Biochemist: Tryptophan is the most distinctive residue at this site, which lies mostly on the strands of a cupin domain-containing protein from Actinomycetota. The design is a 72-residue minibinder.

The target sequence, possibly a single domain, is: MNGALEELPIEVQQGGIVTRYTEWGDMAVRFARVPAGTDMSPVLEGLPGDRCPSPHWGLVLEGAVRLTGADGEEEVTRAGHAYYWPAGHTARMDEDTAVMEIGPVAAMRQFSEHAKAKFA

The starting binder is: MNFFKELSKEELEKEYRQEMYAMANMFIRAMRKAQEGGGKKEEDPRRAMRAFSMFASMFRKRAKQFKKKLKK

In silico complex, binder last:
């Protein structure tokens, strides 16, 4: 069964970061636990513009995410809230954070393959 | 009453996390079931995102109610 967050397949497990990822039709799902102090910018290097190419819709389950969009604007989303991140974003976590997010497979798979290569 | 609030705060935060994860798990199971049982009508990511947005609104309302309990 692929319905429970903790049962999703491991995507990446390194440096305290644990992500789980699966594809359901044209939609991808990710559950990510990210330790405080993590900046996702280094993981994004090599992608178009060194930014995430995928839009994301997500829920913050624990902690907070600090998004920087393509226009340079910052947005902080805390536990108990949902977010929409347009393509071209970067993210940073100032505290231990857990999120569930969804987006289109075409773009999220691109990031998934890129991230796996970076952590390999 | 500050000591009472501090003692119950940790327990309420734990229950809040459990409820938020339970809601997220419910959404994931529903989404999985829709993909398994649906025909071709639900392959548009925009429809999935509308369903997620409605769910996220309920999630946020529940979180707001919880925060009010912590302050009272």
């Amino acid at each position: 069964m692929n319905g429970a967050l903790e049962e999703l397949p491991i995507e990446v497990q390194q440096g305290g970061i644990v992500t789980r990822y699966t594809e359901w039709g044209d939609m991808a799902v990710r559950f990510a636990r990210v330790p405080a102090g993590t900046d996702m910018s280094p993981v994004l290097e090599g992608l178009p513009g060194d930014r995430c190419p995928s839009p994301h819709w997500g829920l913050v389950l624990e902690g907070a995410v600090r998004l920087t969009g393509a226009d340079g604007e910052e947005e902080v989303t805390r536990a108990g809230h949902a977010y929409y991140w347009p393509a071209g974003h970067t993210a940073r976590m100032d505290e231990d954070t857990a999120v569930m997010e969804i987006g289109p497979v075409a773009a999220m798979r691109q990031f998934s393959e890129h991230a796996k290569a970076k952590f390999a | 009453m500050n000591f009472f609030k501090e003692l119950s705060k940790e327990e309420l935060e734990k229950e809040y996390r459990q409820e938020m994860y339970a809601m997220a798990n419910m959404f994931i199971r529903a989404m999985r079931k829709a993909q398994e049982g649906g025909g071709k009508k639900e392959e548009d990511p925009r429809r999935a995102m509308r369903a997620f947005s409605m769910f996220a609104s309920m999630f946020r309302k529940r979180a707001k109610q919880f925060k009010k309990k912590l302050k009272k």

Structural biologist: Every structure and outcome here is inferred by computation, not measured. Each variant is compared with the best design so far, the reference, and its swaps carry forward only if it ranks higher.

Biochemist: Take binder Pro45 to Val with Phe59 to Ile, both in the second helix. The starting design has no reliable placement on the target, so neither has known partners. What is the predicted effect on engagement?

Structural biologist: Probably weaker engagement. The binder remains unplaced, so contacts cannot explain the drop.

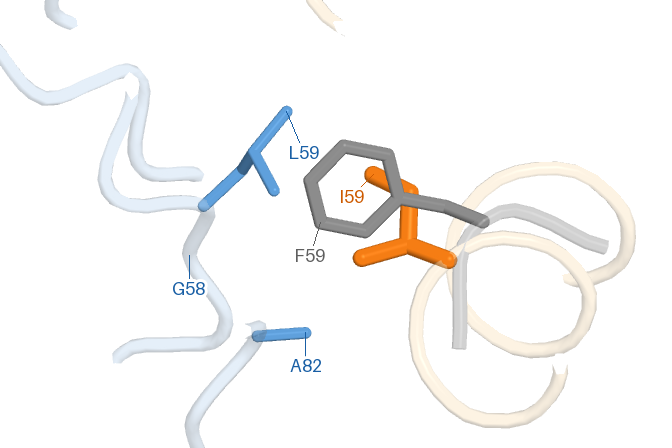
Phe59 to Ile near target Gly58, Leu59 and Ala82, with the old binder laid onto the new pose, the old side chain gray, the new one orange and target residues blue. The close-ups each come from a single predicted structure, whose polar contacts are dashed; the text follows the consensus of the predictions, so the two can differ.

Biochemist: Rank Phe55 to Ile plus Arg60 to Gln, in the same unplaced helix, against the reference.

Structural biologist: They look equivalent in predicted binding. Ile55 just grazes target Leu59, and Gln60 brushes target Gly80 and Ala82, apparently too lightly to matter.

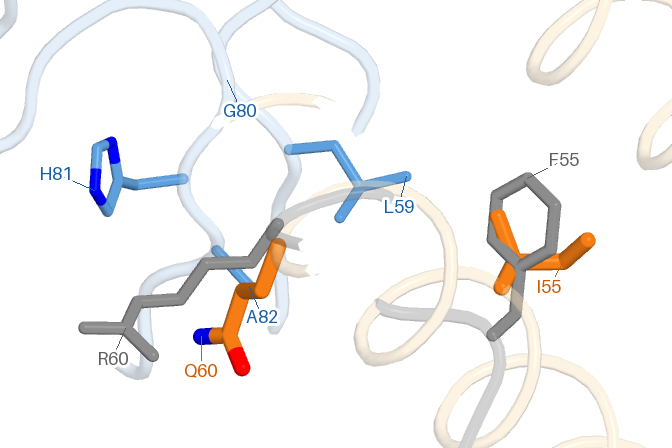
Phe55 to Ile and Arg60 to Gln, with target Leu59, Gly80, His81 and Ala82.

Biochemist: In the first helix, also without known partners, is Met20 to Phe with Ala24 to Arg expected to be tighter or looser?

Structural biologist: Looser, by prediction. Both side chains grow, but no dependable arrangement emerges to show which is responsible.

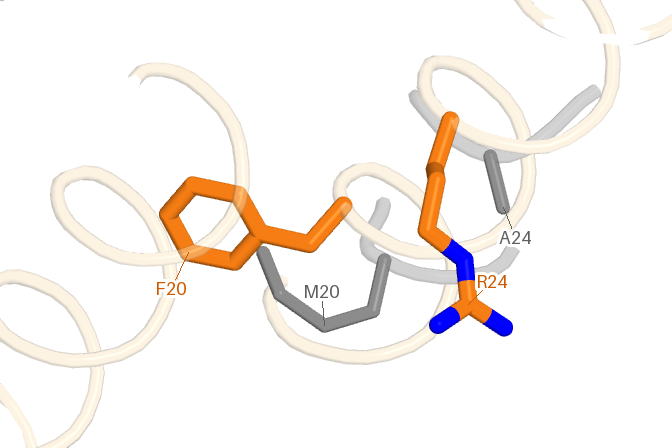
Met20 to Phe and Ala24 to Arg, old binder laid onto the new pose, with no target residue near enough to draw.

Biochemist: Is Ile28 to Pro with Ala56 to Val, one in each unplaced helix, predicted to bind more strongly?

Structural biologist: No, it appears to bind more weakly, and its position stays uncertain. Proline lacks the backbone hydrogen a helix needs, which could contribute, but the swaps aren't separated.

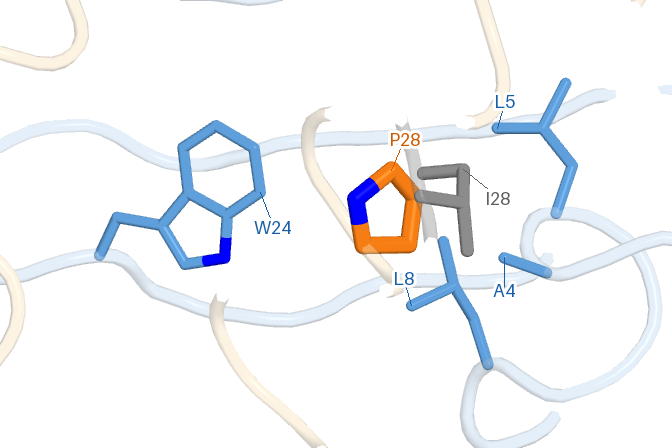
Ile28 to Pro near target Ala4, Leu5, Leu8 and Trp24, with the old binder laid onto the new pose.

Biochemist: What should Pro45 to Ile do alone? The proline has no assigned contacts.

Structural biologist: Probably weaken engagement, with no trustworthy geometry to say why. Proline often suits the beginning of a helix, and both variants replacing it with a branched side chain fall behind.

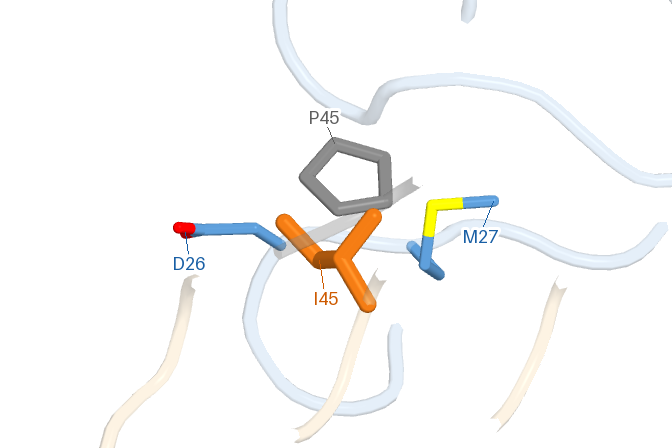
Pro45 to Ile, with target Asp26 and Met27.

Biochemist: How does Phe52 to Met with Phe59 to Ile rank? Both rings are in the second helix, their partners undefined.

Structural biologist: About level with the reference in the prediction. Neither design settles on the target, so the tie says little about these rings.

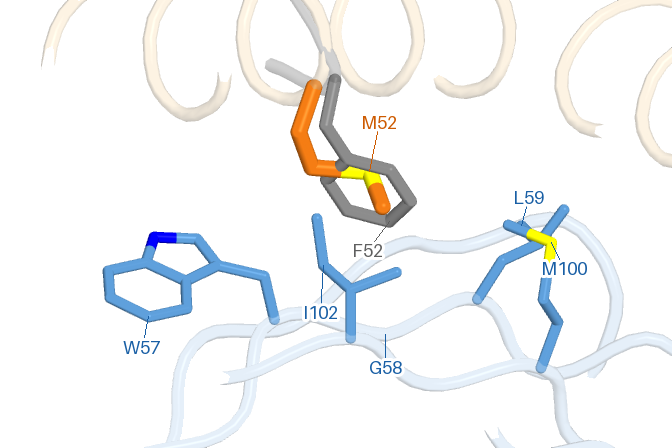
Phe52 to Met, with target Trp57, Gly58, Leu59, Met100 and Ile102.

Biochemist: Met31 in the first helix has no defined partners either. Is Met31 to Phe tighter or looser?

Structural biologist: Far tighter, as modelled, and it becomes the reference. The binder now takes up a well-defined position, with Phe31 against target Trp24, Met27, Val29 and Ile102. A broad, rigid ring plausibly fills this hydrophobic patch better than flexible methionine and anchors the helix.

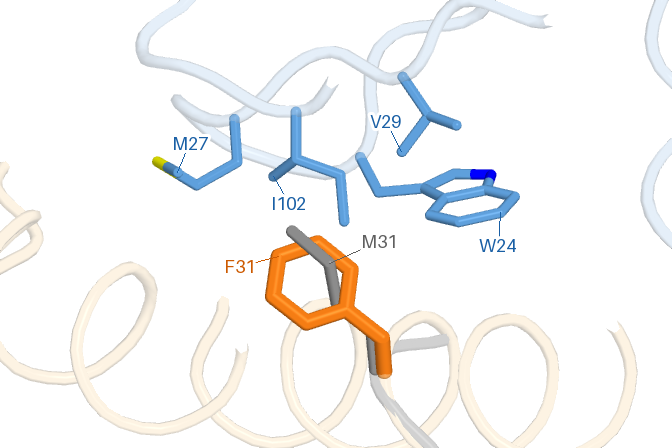
Met31 to Phe, with target Trp24, Met27, Val29 and Ile102.

Biochemist: Binder Met49, in the second helix, rests on target Met27 and Trp57. Is Met49 to His predicted to bind more strongly?

Structural biologist: No, it appears weaker. His49 still meets Trp57 and hydrogen-bonds to it, but leaves Met27, while binder Phe27 loses target Ile102. The polar bond seems poor compensation for the lost nonpolar contact.

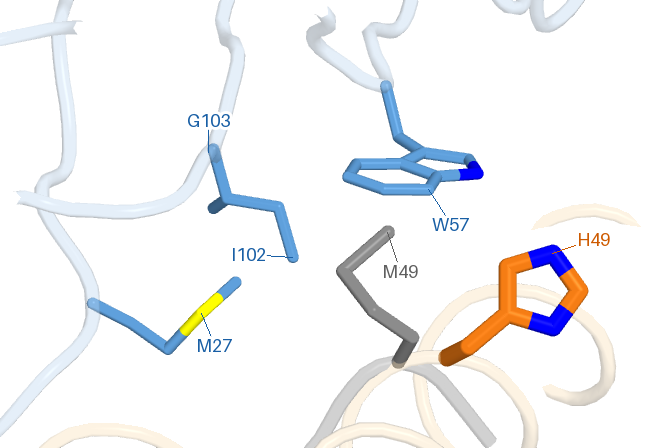
Met49 to His, with target Met27, Trp57, Ile102 and Gly103.

Biochemist: Glu43, in the binder's loop, lies against target Asp26, two negative charges together. Predict the consequence of Glu43 to Gln.

Structural biologist: Probably no change in engagement. Gln43 removes the like-charge pairing but only skims Asp26. Perhaps the repulsion costs little in a loop, where water can screen it.

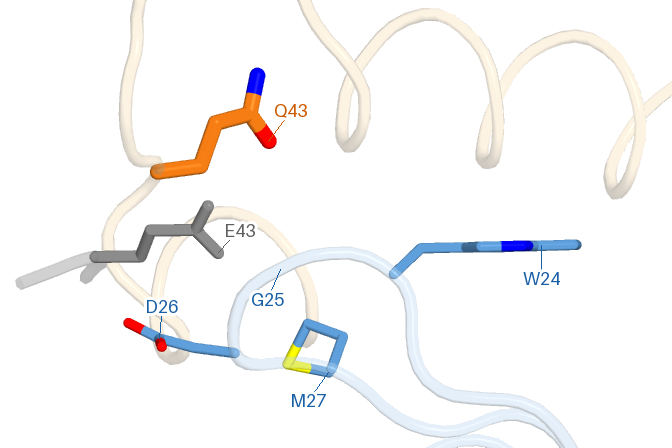
Glu43 to Gln, with target Trp24, Gly25, Asp26 and Met27.

Biochemist: Rank Tyr21 to Ile with Lys41 to Met. Tyr21, in the first helix, contacts target Phe31, Leu61 and Glu62 and hydrogen-bonds to that glutamate; loop residue Lys41 has no lasting partner.

Structural biologist: The reference is predicted to bind far more strongly, and the variant loses its defined placement. I suspect the tyrosine, since isoleucine offers neither ring nor hydroxyl, though the lysine swap isn't excluded.

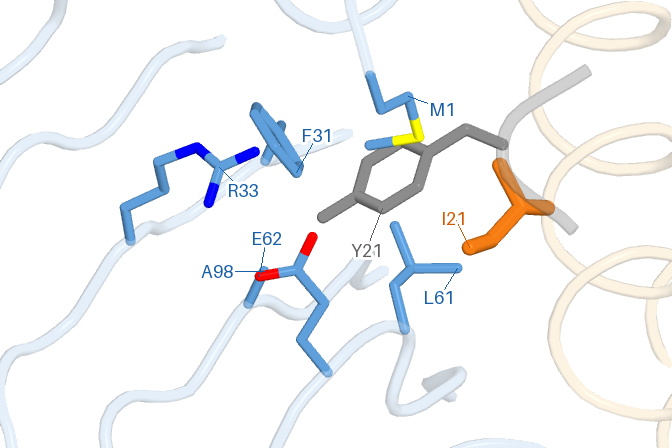
Tyr21 to Ile, with target Met1, Phe31, Arg33, Leu61, Glu62 and Ala98.

Biochemist: Binder Glu42, also in the loop, makes no persistent contact. Is Glu42 to Gln tighter or looser?

Structural biologist: Neither; predicted affinity is close to the reference. Gln42 only brushes target Gly25 and Asp26, so this charge seems unimportant too.

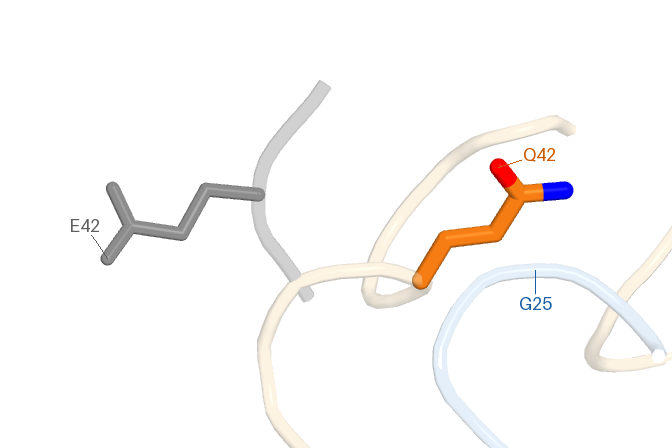
Glu42 to Gln beside target Gly25, with the old binder laid onto the new pose.

Biochemist: Now Lys41 to Tyr with Phe52 to Leu. The lysine has no regular partner, while Phe52 nestles against target Trp57, Gly58, Leu59, Met100 and Ile102. Is stronger binding predicted?

Structural biologist: No, it appears weaker. Tyr41 reaches target Met27, and binder Gln35 and Glu42 gain hydrogen bonds to target Asp26, but Leu52 keeps only Trp57 and Gly58. Binder Phe27 and Ala48 lose packing, and binder Tyr16 loses its bond to the target Gly80 backbone. Leucine may underfill the space, although the paired swap leaves that open.

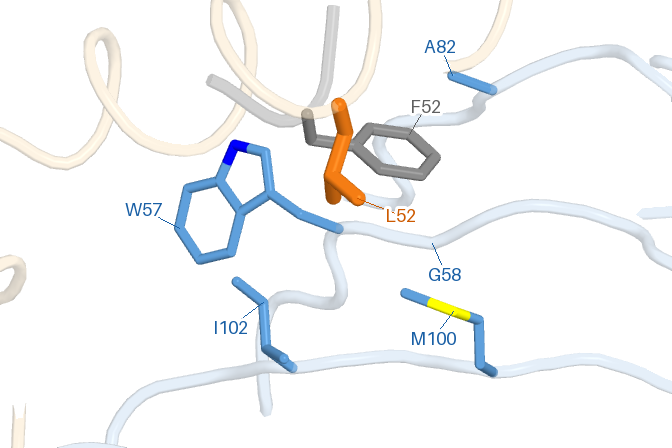
Phe52 to Leu near target Trp57, Gly58, Ala82, Met100 and Ile102, with the old binder laid onto the new pose.

Biochemist: Back to binder Glu43, next to target Asp26. What do you expect from Glu43 to Trp?

Structural biologist: Probably weaker engagement. Trp43 finds no stable partner, binder Phe27 loses target Ile102, and binder Phe52 loses target Met100. Since glutamine is tolerated, the bulky ring is a likelier cause than the missing charge.

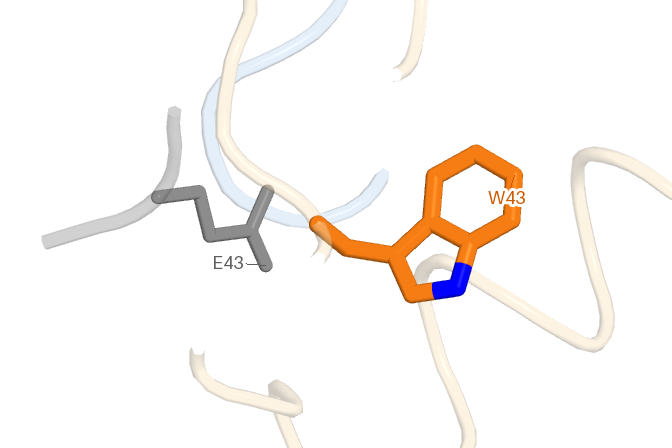
Glu43 to Trp, old binder laid onto the new pose, with no target residue within drawing range.

Biochemist: Phe52 to Tyr adds a hydroxyl to the ring lying against target Trp57, Gly58, Leu59, Met100 and Ile102. How does it rank?

Structural biologist: The reference binds far more strongly in the prediction. Tyr52 hydrogen-bonds to the target backbone at Gly58 and Tyr83 and stays against Trp57 and Gly58, but gives up the other partners. Binder Met49 also loses target Met27, and binder Arg60 its bond to target His81. Satisfying the hydroxyl seems to pull the ring out of its hydrophobic seat.

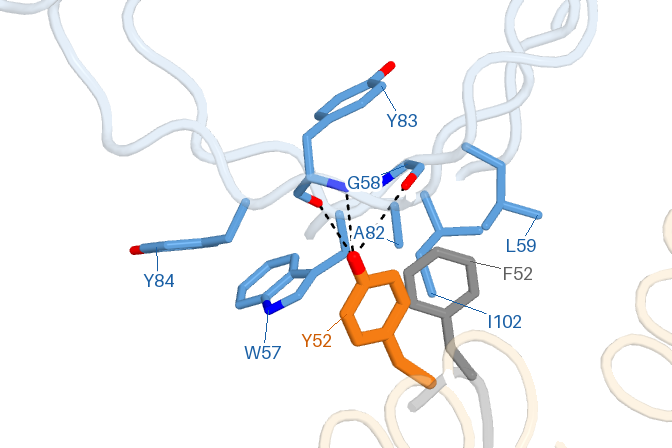
Phe52 to Tyr, with target Trp57, Gly58, Leu59, Ala82, Tyr83, Tyr84 and Ile102.

Biochemist: In the first helix, Arg17 leans on target Glu62, and Phe31 on target Trp24, Met27, Val29 and Ile102. Is Arg17 to Lys with Phe31 to Tyr tighter or looser?

Structural biologist: Far looser, by prediction, and the binder can no longer be placed reliably. Burying a hydroxyl in that nonpolar patch could be costly, but the arginine swap may share the blame.

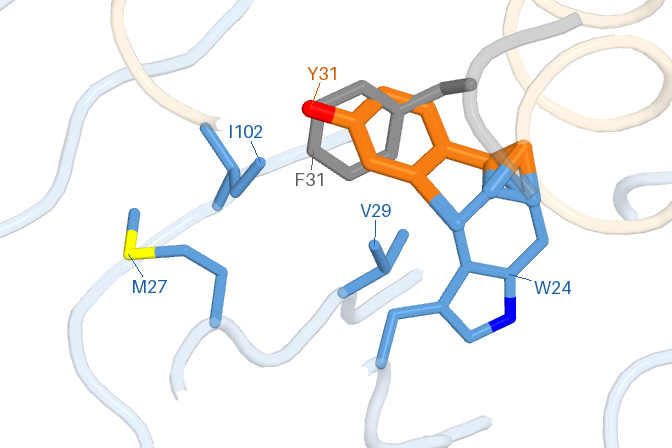
Phe31 to Tyr, with target Trp24, Met27, Val29 and Ile102.

Biochemist: In that same helix, Ile28 touches target Ala4, Leu5, Trp24, Val29 and Met100, and Arg32 lies along Trp24. Is Ile28 to Leu with Arg32 to Lys predicted to bind more strongly?

Structural biologist: No, it appears comparable. Leu28 trades target Met100 for Leu8, and Lys32 stays on Trp24. Binder Tyr21 gains target Leu5, while binder Tyr16 loses its bond to target Gly80. Similar chemistry seems to do a similar job.

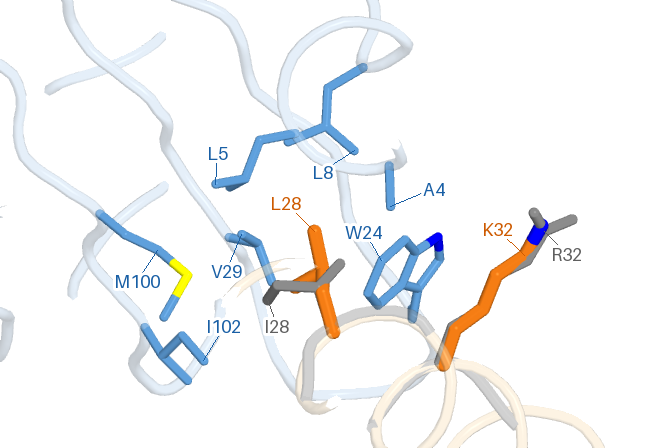
Ile28 to Leu and Arg32 to Lys, with target Ala4, Leu5, Leu8, Trp24, Val29, Met100 and Ile102.

Biochemist: Still in the first helix, Met20 grazes target Leu61, and Arg29 skims target Met1, Asn2 and Ala4. Predict the consequence of Met20 to Arg with Arg29 to Lys.

Structural biologist: Probably stronger engagement, and this becomes the reference. Arg20 lies against target Leu61 and Ala79 and hydrogen-bonds to the Leu61 backbone, while Lys29 settles on Ala4. Binder Phe59 gains target Val60 and His81, though binder Tyr16 and Arg60 lose their hydrogen bonds. Arginine's long stem and polar tip may suit this spot, but neither swap can be credited alone.

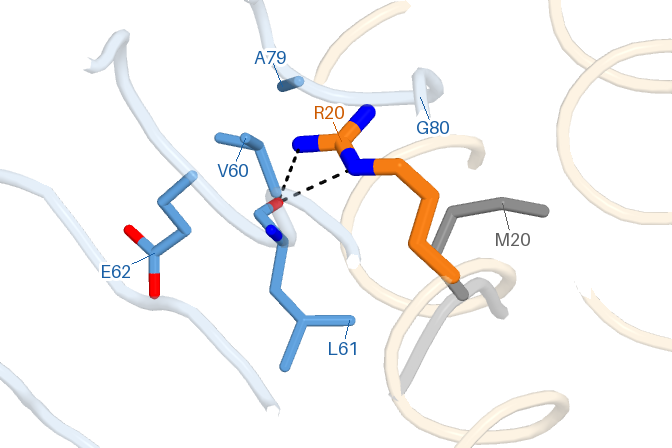
Met20 to Arg, with target Val60, Leu61, Glu62, Ala79 and Gly80.

Biochemist: Binder Phe52 now contacts target Trp57, Gly58, Leu59 and Ile102. Rank Phe52 to Met, by itself, against the reference.

Structural biologist: The reference is expected to bind more strongly. Met52 keeps those partners and adds Met100, so its own contacts don't explain the drop. Binder Phe27 shifts from target Ile102 to Met100, and binder Phe59 loses target Val60. Ring rigidity may matter once the binder is seated, which would fit the earlier tie between unplaced designs.

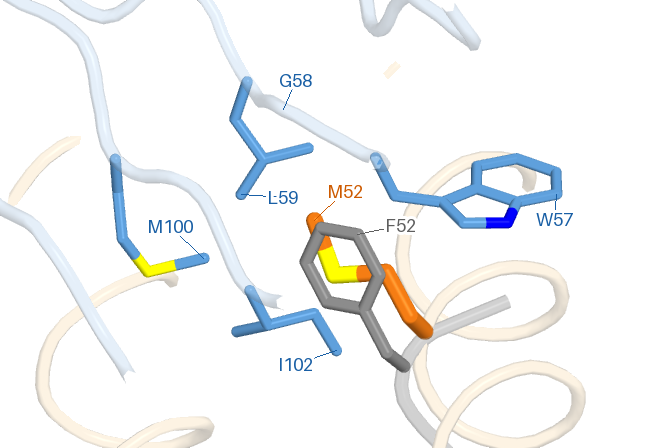
Phe52 to Met, with target Trp57, Gly58, Leu59, Met100 and Ile102.

Biochemist: Which design comes out best overall?

Structural biologist: The one carrying Met31 to Phe, Met20 to Arg and Arg29 to Lys. It is predicted to bind far better than the start, with a confidently modelled interface.

Its sequence is: MNFFKELSKEELEKEYRQERYAMANMFIKAFRKAQEGGGKKEEDPRRAMRAFSMFASMFRKRAKQFKKKLKK

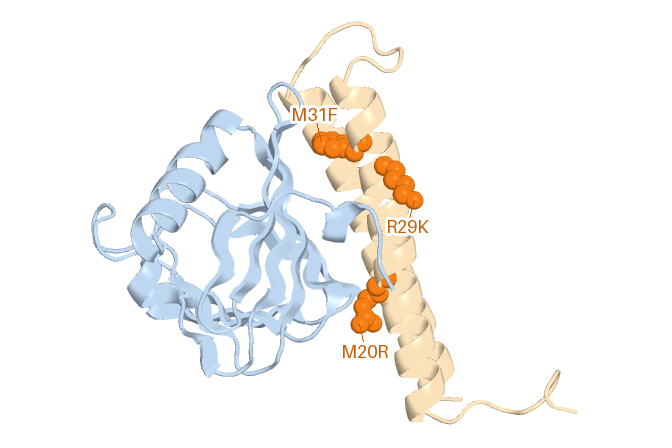
The whole final complex, target pale blue and binder pale orange, with side chains that differ from the start as orange spheres.

Biochemist: So what does this target want from a binder?

Structural biologist: The predictions favor two helices presenting hydrophobic side chains to its strands. The clearest preferences are phenylalanine at binder position 31, against target Trp24, Met27, Val29 and Ile102, and phenylalanine at 52, against target Trp57, Gly58 and Leu59. Around them, the binder is well served by isoleucine or leucine at 28 and methionine at 49, with Phe27, Phe55 and Phe59 extending the nonpolar face.

Near target Leu61 and Glu62, they favor side chains that both pack and hydrogen-bond, binder Tyr21 and Arg20, though that evidence comes from paired swaps. Removing the charge at binder 42 or 43 makes little predicted difference.

They argue against tyrosine or methionine at binder 52, histidine at 49, tryptophan at 43, and probably tyrosine at 31. Above all, avoid gaining a hydrogen bond at the expense of hydrophobic packing.